Side-chain swaps in a minibinder against the Gemella ribonuclease P protein

The starting design is a helical minibinder of 63 residues, and the prediction cannot say with any certainty how it sits on its target. That target is the protein component of ribonuclease P from Gemella. All structures and effects described here are computed from a predicted interface, and none is measured.

Target sequence: MKKEYRVKRSQDFDNIIRKKQSFANRQFVIYYQKNNLDHMRLGISVSKKLGKAFERNKIKRYIRETFKTRKELVKNYDIIVIARPGAKDMPFLEFGSSIDHVLKRSKLMKAKRS

Starting design: DEEEFRKKVKSAISFLNEGEPKQAIVMIEFIEAISDKDEDRLEDLVENGKPKEAIALLESLLQ

Predicted structure:
Amino acid sequence: MKKEYRVKRSQDFDNIIRKKQSFANRQFVIYYQKNNLDHMRLGISVSKKLGKAFERNKIKRYIRETFKTRKELVKNYDIIVIARPGAKDMPFLEFGSSIDHVLKRSKLMKAKRS
Amino acid sequence: DEEEFRKKVKSAISFLNEGEPKQAIVMIEFIEAISDKDEDRLEDLVENGKPKEAIALLESLLQ
């Protein structure tokens, strides 16, 4: 996922969390804030409690891959995805449906693509 | 990098000073450089209503 699609600066991360716009299912919590860009940006948080470094990196990779196919379908928001224990050992295909659930319930999908 | 680490720690402290413990925990979990032991202690302190002790631990990480 290209650098321009990532939330990396602490100030941006802080601002998004401060908005308190969030939604959760068993696998993920998302925090989100409308941005002034022409595309979405993704930040990812995976607690050390979810596993060893390689396990956490797998979860991060699956989240990034899920968003690669959705980045043009999502409204212009900065989104922080936080993995919960329910995401541990989840197959990649289930990441898609779980992430779609939180995105749709938060009304972050573009209407014209559907 | 060290500058981003310090900013994240200061942001977590700010959330605790503002009475926003859930947001503080989210920020703490975003800080990859914190040891598992320190992360667990911070979350325990915050969840048990001990934000001053959590702030002290966070400030010690800035040393």

Each mutant is made from, and compared with, the working design, meaning the best one so far. Target residues are always labelled as such, and all others belong to the binder.

1. What does K10R do in the first helix, where the lysine has no reliable placement against the target? Prediction: The mutant ranks about level with the start, which remains the working design. The arginine finds no lasting partner, so trading one positive side chain for another probably offers the target nothing new.

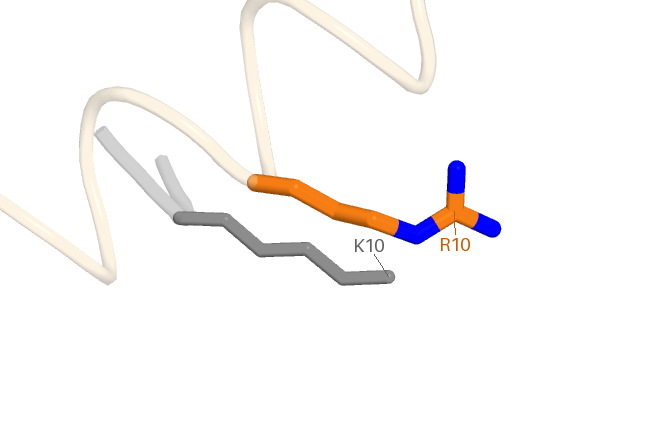
K10R, with the old side chain gray and the new one orange; target residues, blue in these close-ups, are here too distant to be drawn. Dashes in these pictures mark polar contacts in a single prediction; the text follows the consensus of the predictions, so the two can differ.

2. D36, in the third helix, also has no dependable contacts. What follows when D36E lengthens it by one carbon? Prediction: The ranking hardly moves, and the swap is dropped. E36 rests against target K48, a reasonable neighbour for an acid, but apparently gains little there.

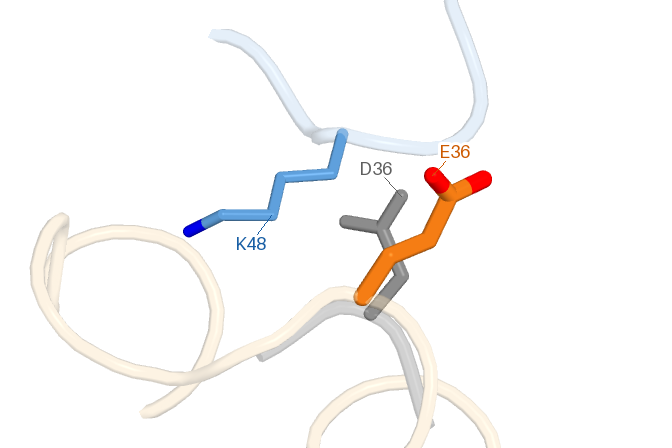
D36E beside target K48.

3. How does F30V fare, putting a small branched side chain in the second helix in place of a ring whose contacts are uncertain? Prediction: It comes out far ahead and becomes the working design. The binder now has a defined pose, with V30 against target F13. That hydrophobic pairing may help this sequence settle, although it does not explain why phenylalanine, also hydrophobic, leaves the start unplaced.

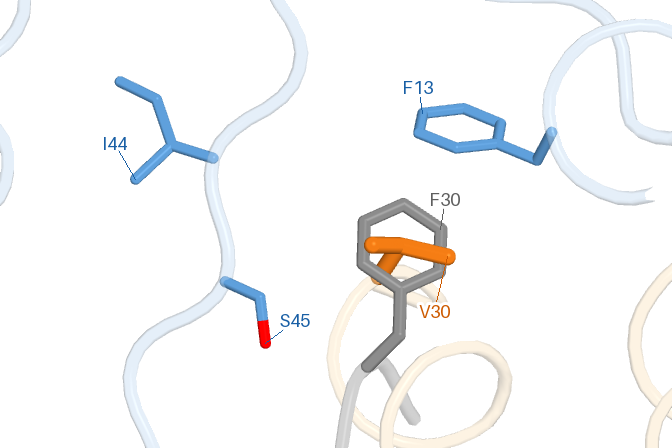
F30V with target F13, I44 and S45.

4. E4 in the first helix hydrogen-bonds to target S10, and E43 in the third to target S47. What comes of E4D/E43K, shortening one and reversing the charge of the other? Prediction: The result is roughly a tie, and neither swap is kept. D4 still bonds to target S10, while K43 has no regular partner. Elsewhere, gains such as K7 touching target S10 may offset losses such as the bond from Q23 to target Y31.

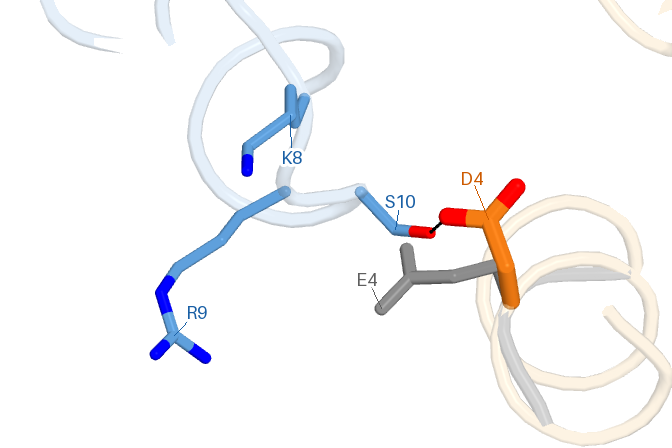
E4D near target K8, R9 and S10, with the old binder laid onto the new pose.

5. In the first helix, S11 hydrogen-bonds to target D14, and F15 lies across target D14, I17 and R18. What is the effect of S11K/F15M? Prediction: The pair ranks worse and is set aside. K11 makes a salt bridge with target D14 and a hydrogen bond to target Q11, and M15 keeps the ring's neighbours, while Q23 loses its bond to target Y31. A small hydroxyl or a flat ring may fit better than a flexible chain, but the swaps cannot be judged separately.

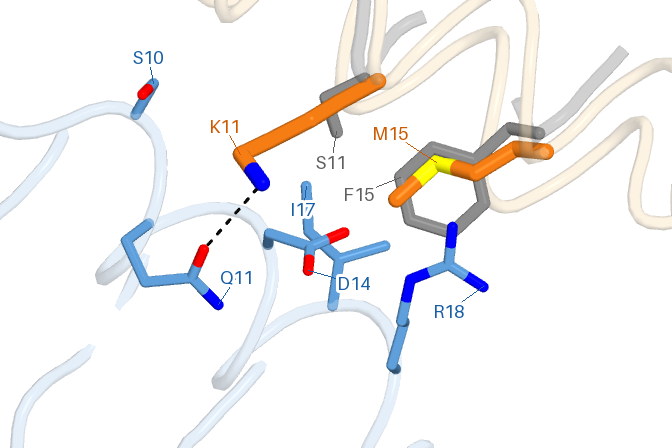
S11K/F15M with target S10, Q11, D14, I17 and R18.

6. What if S11M alone replaces the hydroxyl that bonds to target D14? Prediction: This swap is predicted to destabilize the complex greatly, so serine stays. Methionine touches target S10, Q11 and D14 without making that hydrogen bond, and F15 loses contact with target D14. The likely cost is an acid deprived of its partner, together with crowding.

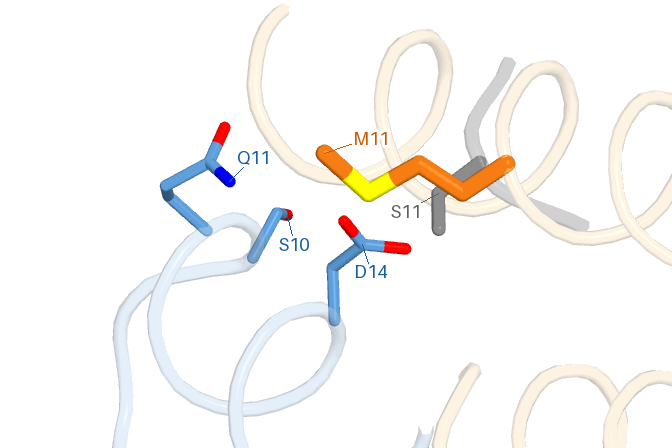
S11M against target S10, Q11 and D14.

7. M27 reaches from the second helix to target F13, D14 and I17. How does the similarly sized isoleucine of M27I compare? Prediction: It falls far behind and is discarded. I27 keeps target F13 and I17 but misses target D14, and hydrogen bonds from E4 and Q23 are lost. Methionine's unbranched chain probably follows this surface in a way that isoleucine cannot.

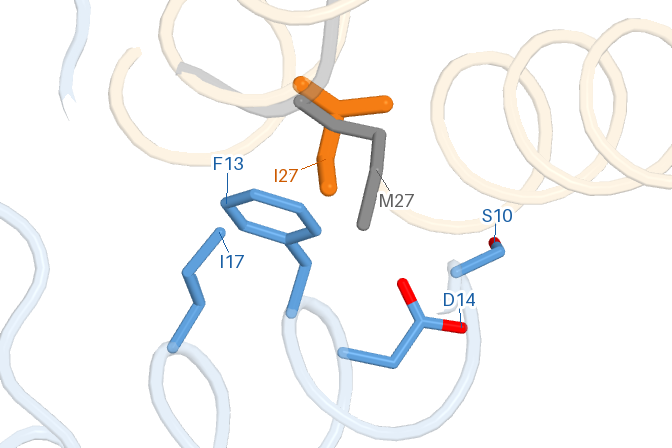
M27I among target S10, F13, D14 and I17.

8. The binder's K8, in the first helix, lies along target S10 and F13 and hydrogen-bonds to the backbone of target K8. What happens with the neutral amide of K8Q? Prediction: The mutant ranks worse, and lysine is retained. Q8 touches only target S10, and M27 parts from target D14. Lysine's reach, and perhaps its charge, seems useful here.

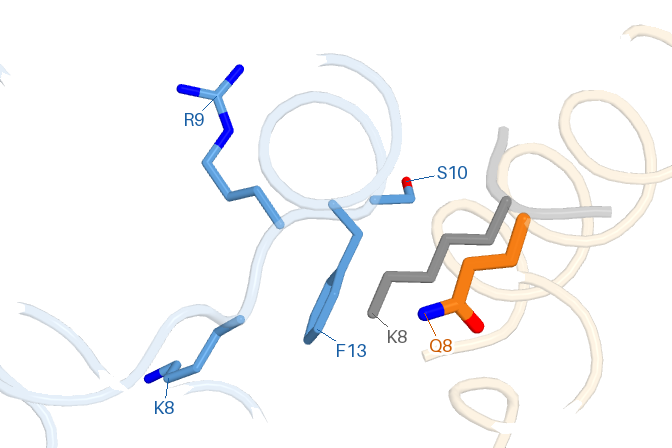
The binder's K8Q with target K8, R9, S10 and F13.

9. Q23, in the second helix, leans on target I17 and hydrogen-bonds to target Y31. Where does Q23V leave the design? Prediction: It comes out far behind and is not kept. The binder no longer has a trustworthy placement, so there are no new contacts to read. Valine may be too short or too nonpolar for this spot.

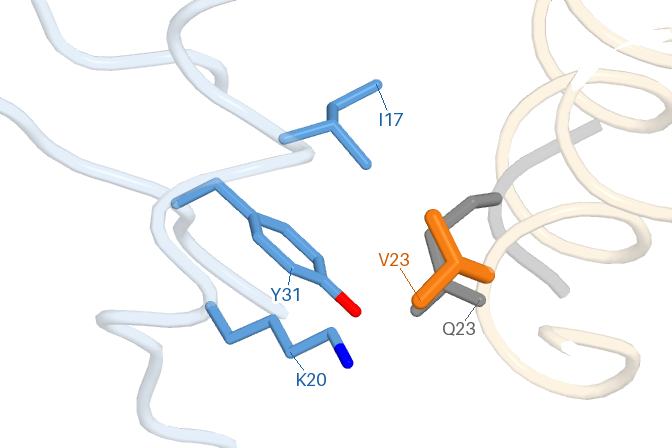
Q23V near target I17, K20 and Y31.

10. What about Q23F/V30S, which gives a ring to the position facing target I17 and Y31, and a hydroxyl to the one touching target F13? Prediction: Together they rank far worse, and both are dropped. The pose is again uncertain. Losing either the glutamine's polar end or the valine's hydrophobic contact could be responsible.

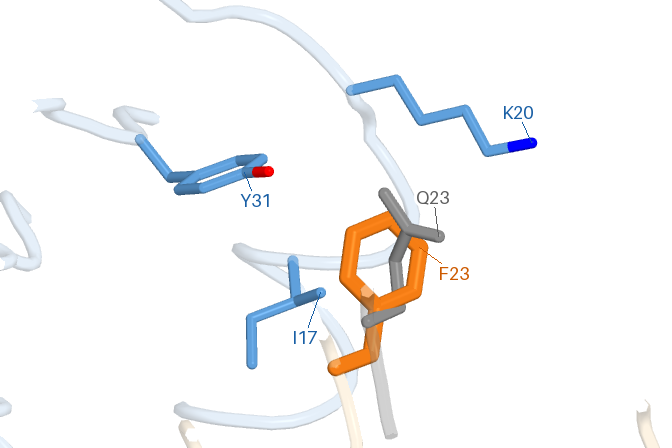
Q23F near target I17, K20 and Y31.

11. S11N puts a polar amide where serine hydrogen-bonds to target D14. How does the complex respond? Prediction: A large destabilization is predicted, leaving the working design unchanged. N11 touches target D14 without bonding to it, and F15 loses its own contact there. Since methionine behaves similarly, the position appears to need serine's small size and bonding geometry.

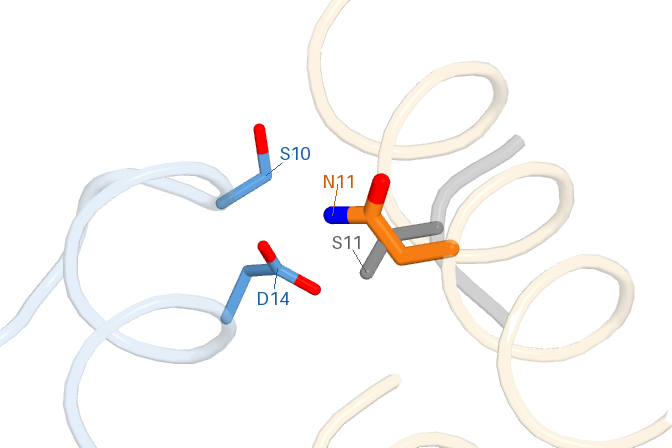
S11N beside target S10 and D14.

12. What does the short amide of K8N do in place of the lysine that spans target S10, F13 and the backbone of target K8? Prediction: The mutant lands far behind and is discarded. N8 reaches only target S10, while F15 and M27 both leave target D14. The disturbance seems to spread further than with glutamine.

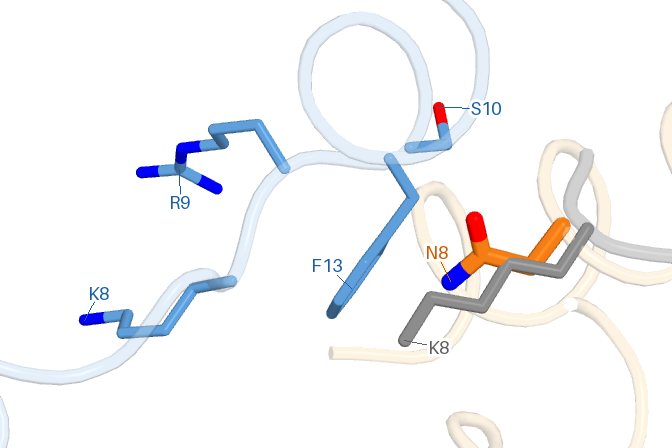
The binder's K8N with target K8, R9, S10 and F13.

13. And K8T, which offers a branched alcohol to those same partners, target K8, S10 and F13? Prediction: It ranks worse, so lysine stays. T8 merely grazes target S10, and M27 loses target D14 and I17. Every replacement here gives up target F13 and the backbone bond, which suggests that the long lysine helps seat the first helix.

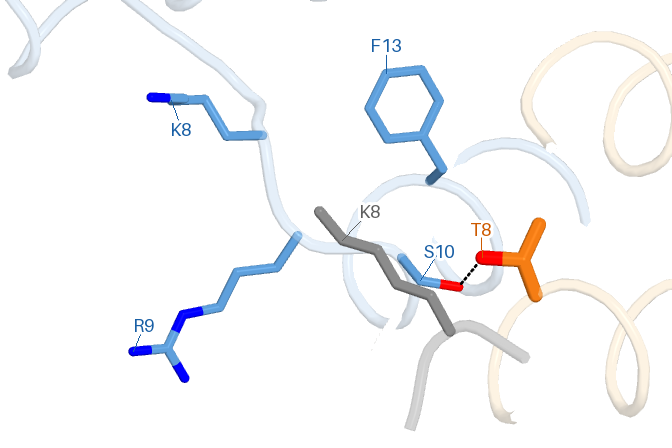
The binder's K8T with target K8, R9, S10 and F13.

14. E29, in the second helix, hydrogen-bonds to target S45 and touches target S47. What results when E29L makes it hydrophobic? Prediction: The swap is predicted to stabilize the complex and joins the working design. L29 still meets target S47 and has a backbone hydrogen bond to target S45, while E43 gains contact with target K49. Leucine is probably cheaper than a charged group to shield from water. The bond from Q23 to target Y31 disappears here too, so its loss alone is unlikely to explain earlier setbacks.

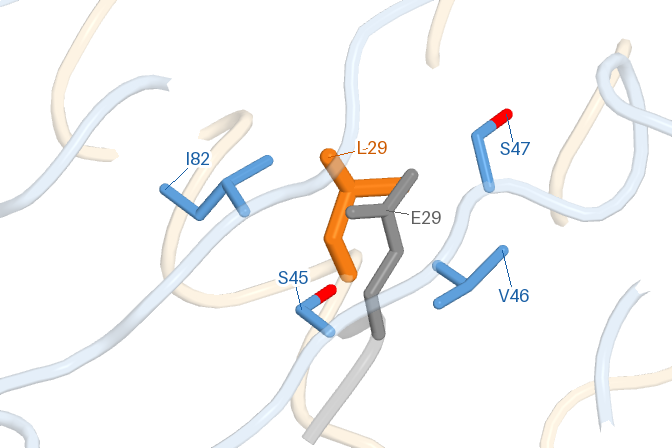
E29L with target S45, V46, S47 and I82.

15. V30 touches target F13, and D40 in the third helix touches target K49. How does V30F/D40A turn out, restoring the original ring and trimming the acid? Prediction: The pair comes out ahead and is carried forward. F30 spreads over target F13 and the target's strand residues G43, I44, S45, I80 and I82. L29 gains target I82, and A40 only brushes target K49. Fuller packing is a plausible reason, though neither swap is tested alone in this design. The contrast with mutant 3 suggests that the ring's value depends on position 29, position 40 or both.

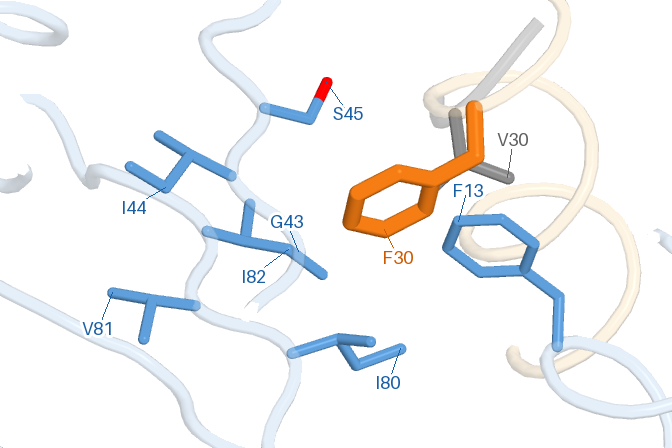
V30F with target F13, G43, I44, S45, I80, V81 and I82.

16. E18, in the first helix, forms a salt bridge with target R18. What does a small neutral side chain, E18S, do there? Prediction: The ranking is far worse, and glutamate is kept. S18 holds no consistent contact, and L29 slips off target I82. The charge pair probably anchors this end of the helix.

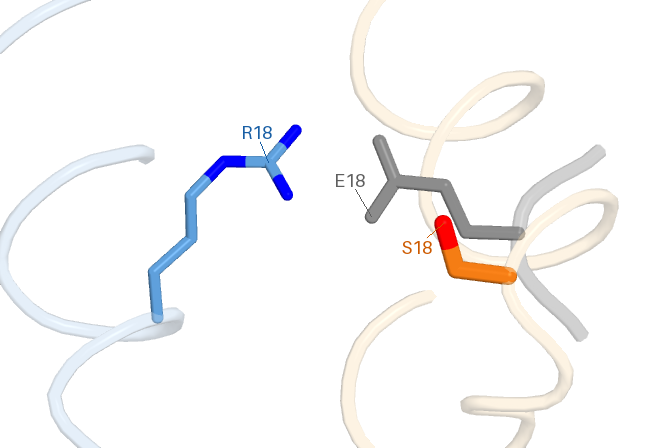
E18S opposite target R18.

17. E43 hydrogen-bonds to target S47 and lies against target K49. What does exchanging this acid for leucine, E43L, bring? Prediction: There is little change either way, and the swap is not adopted. L43 has no persistent partner, and salt bridges vanish between D36 and target R56, and from D44 and E47 to target K49. These third-helix pairings may contribute little, perhaps because water competes for them.

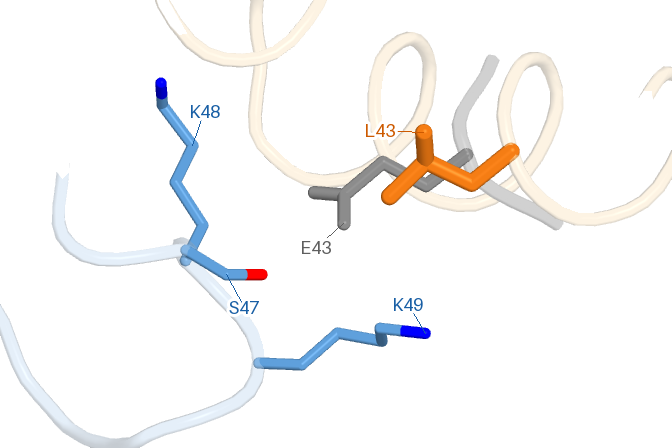
E43L near target S47, K48 and K49.

18. F30 covers target F13, G43, I44, S45, I80 and I82. How does a flexible hydrophobic chain, F30M, compare? Prediction: Methionine comes out behind, so the ring stays. M30 retains only target F13, S45 and I80, and L29 loses target I82. In this version of the binder, the broad ring seems to fill the patch more completely.

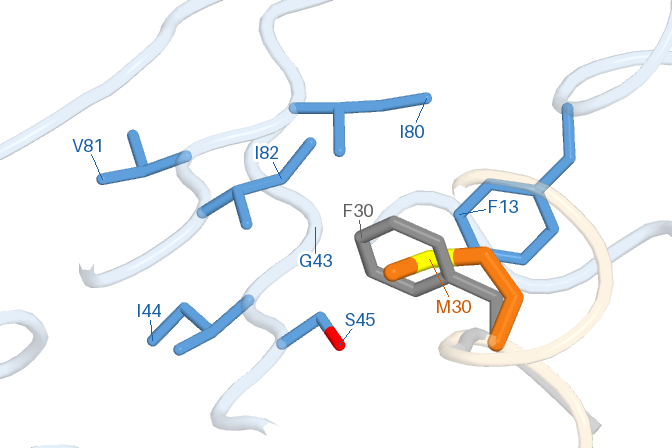
F30M with target F13, G43, I44, S45, I80, V81 and I82.

19. F15 rests on target D14, I17 and R18. What happens when F15E puts an acid among them? Prediction: The mutant ranks far worse and is dropped. Its position on the target becomes unclear. Glutamate could in principle pair with target R18, but it probably covers target I17 poorly and may be repelled by target D14.

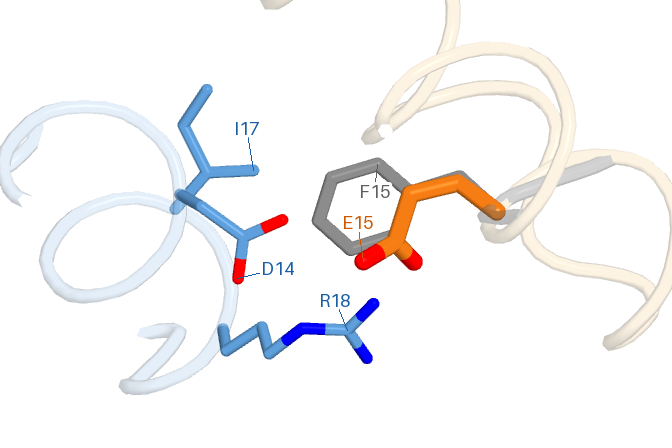
F15E with target D14, I17 and R18, the mutant laid onto the earlier design's pose.

The best design overall is mutant 15, which ranks far better than the start and has a confidently predicted interface. Because position 30 returns to phenylalanine, it differs from the start only by E29L/D40A.

Final design: DEEEFRKKVKSAISFLNEGEPKQAIVMILFIEAISDKDEARLEDLVENGKPKEAIALLESLLQ

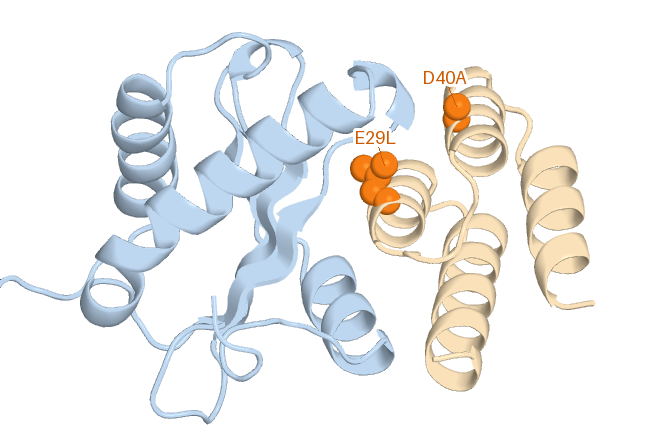
The whole final complex, with the target pale blue, the binder pale orange and the side chains that differ from the start as orange spheres.

The predictions favor a binder that closely matches the target helix bearing S10, F13, D14, I17 and R18. On the binder's first helix, that means a long lysine at 8, a small serine at 11 bonding to target D14, a phenylalanine at 15 over target I17, and a glutamate at 18 paired with target R18. The second helix contributes a glutamine at 23 and an unbranched methionine at 27.

Against the target's strands, the predictions favor leucine over glutamate at 29. With L29 and A40 present, they prefer a broad ring at 30, linking target F13 to the patch around target I80 and I82. The third helix offers acids to target K48, K49 and R56, but appears more tolerant, accepting lysine or leucine at 43 with little effect.

The changes to avoid, by these predictions, are shorter neutral side chains at 8 or 18, larger ones at 11, an acid at 15, valine at 23 and isoleucine at 27. Position 30 is best judged together with the rest of the binder, since its preferred side chain changes as the design does.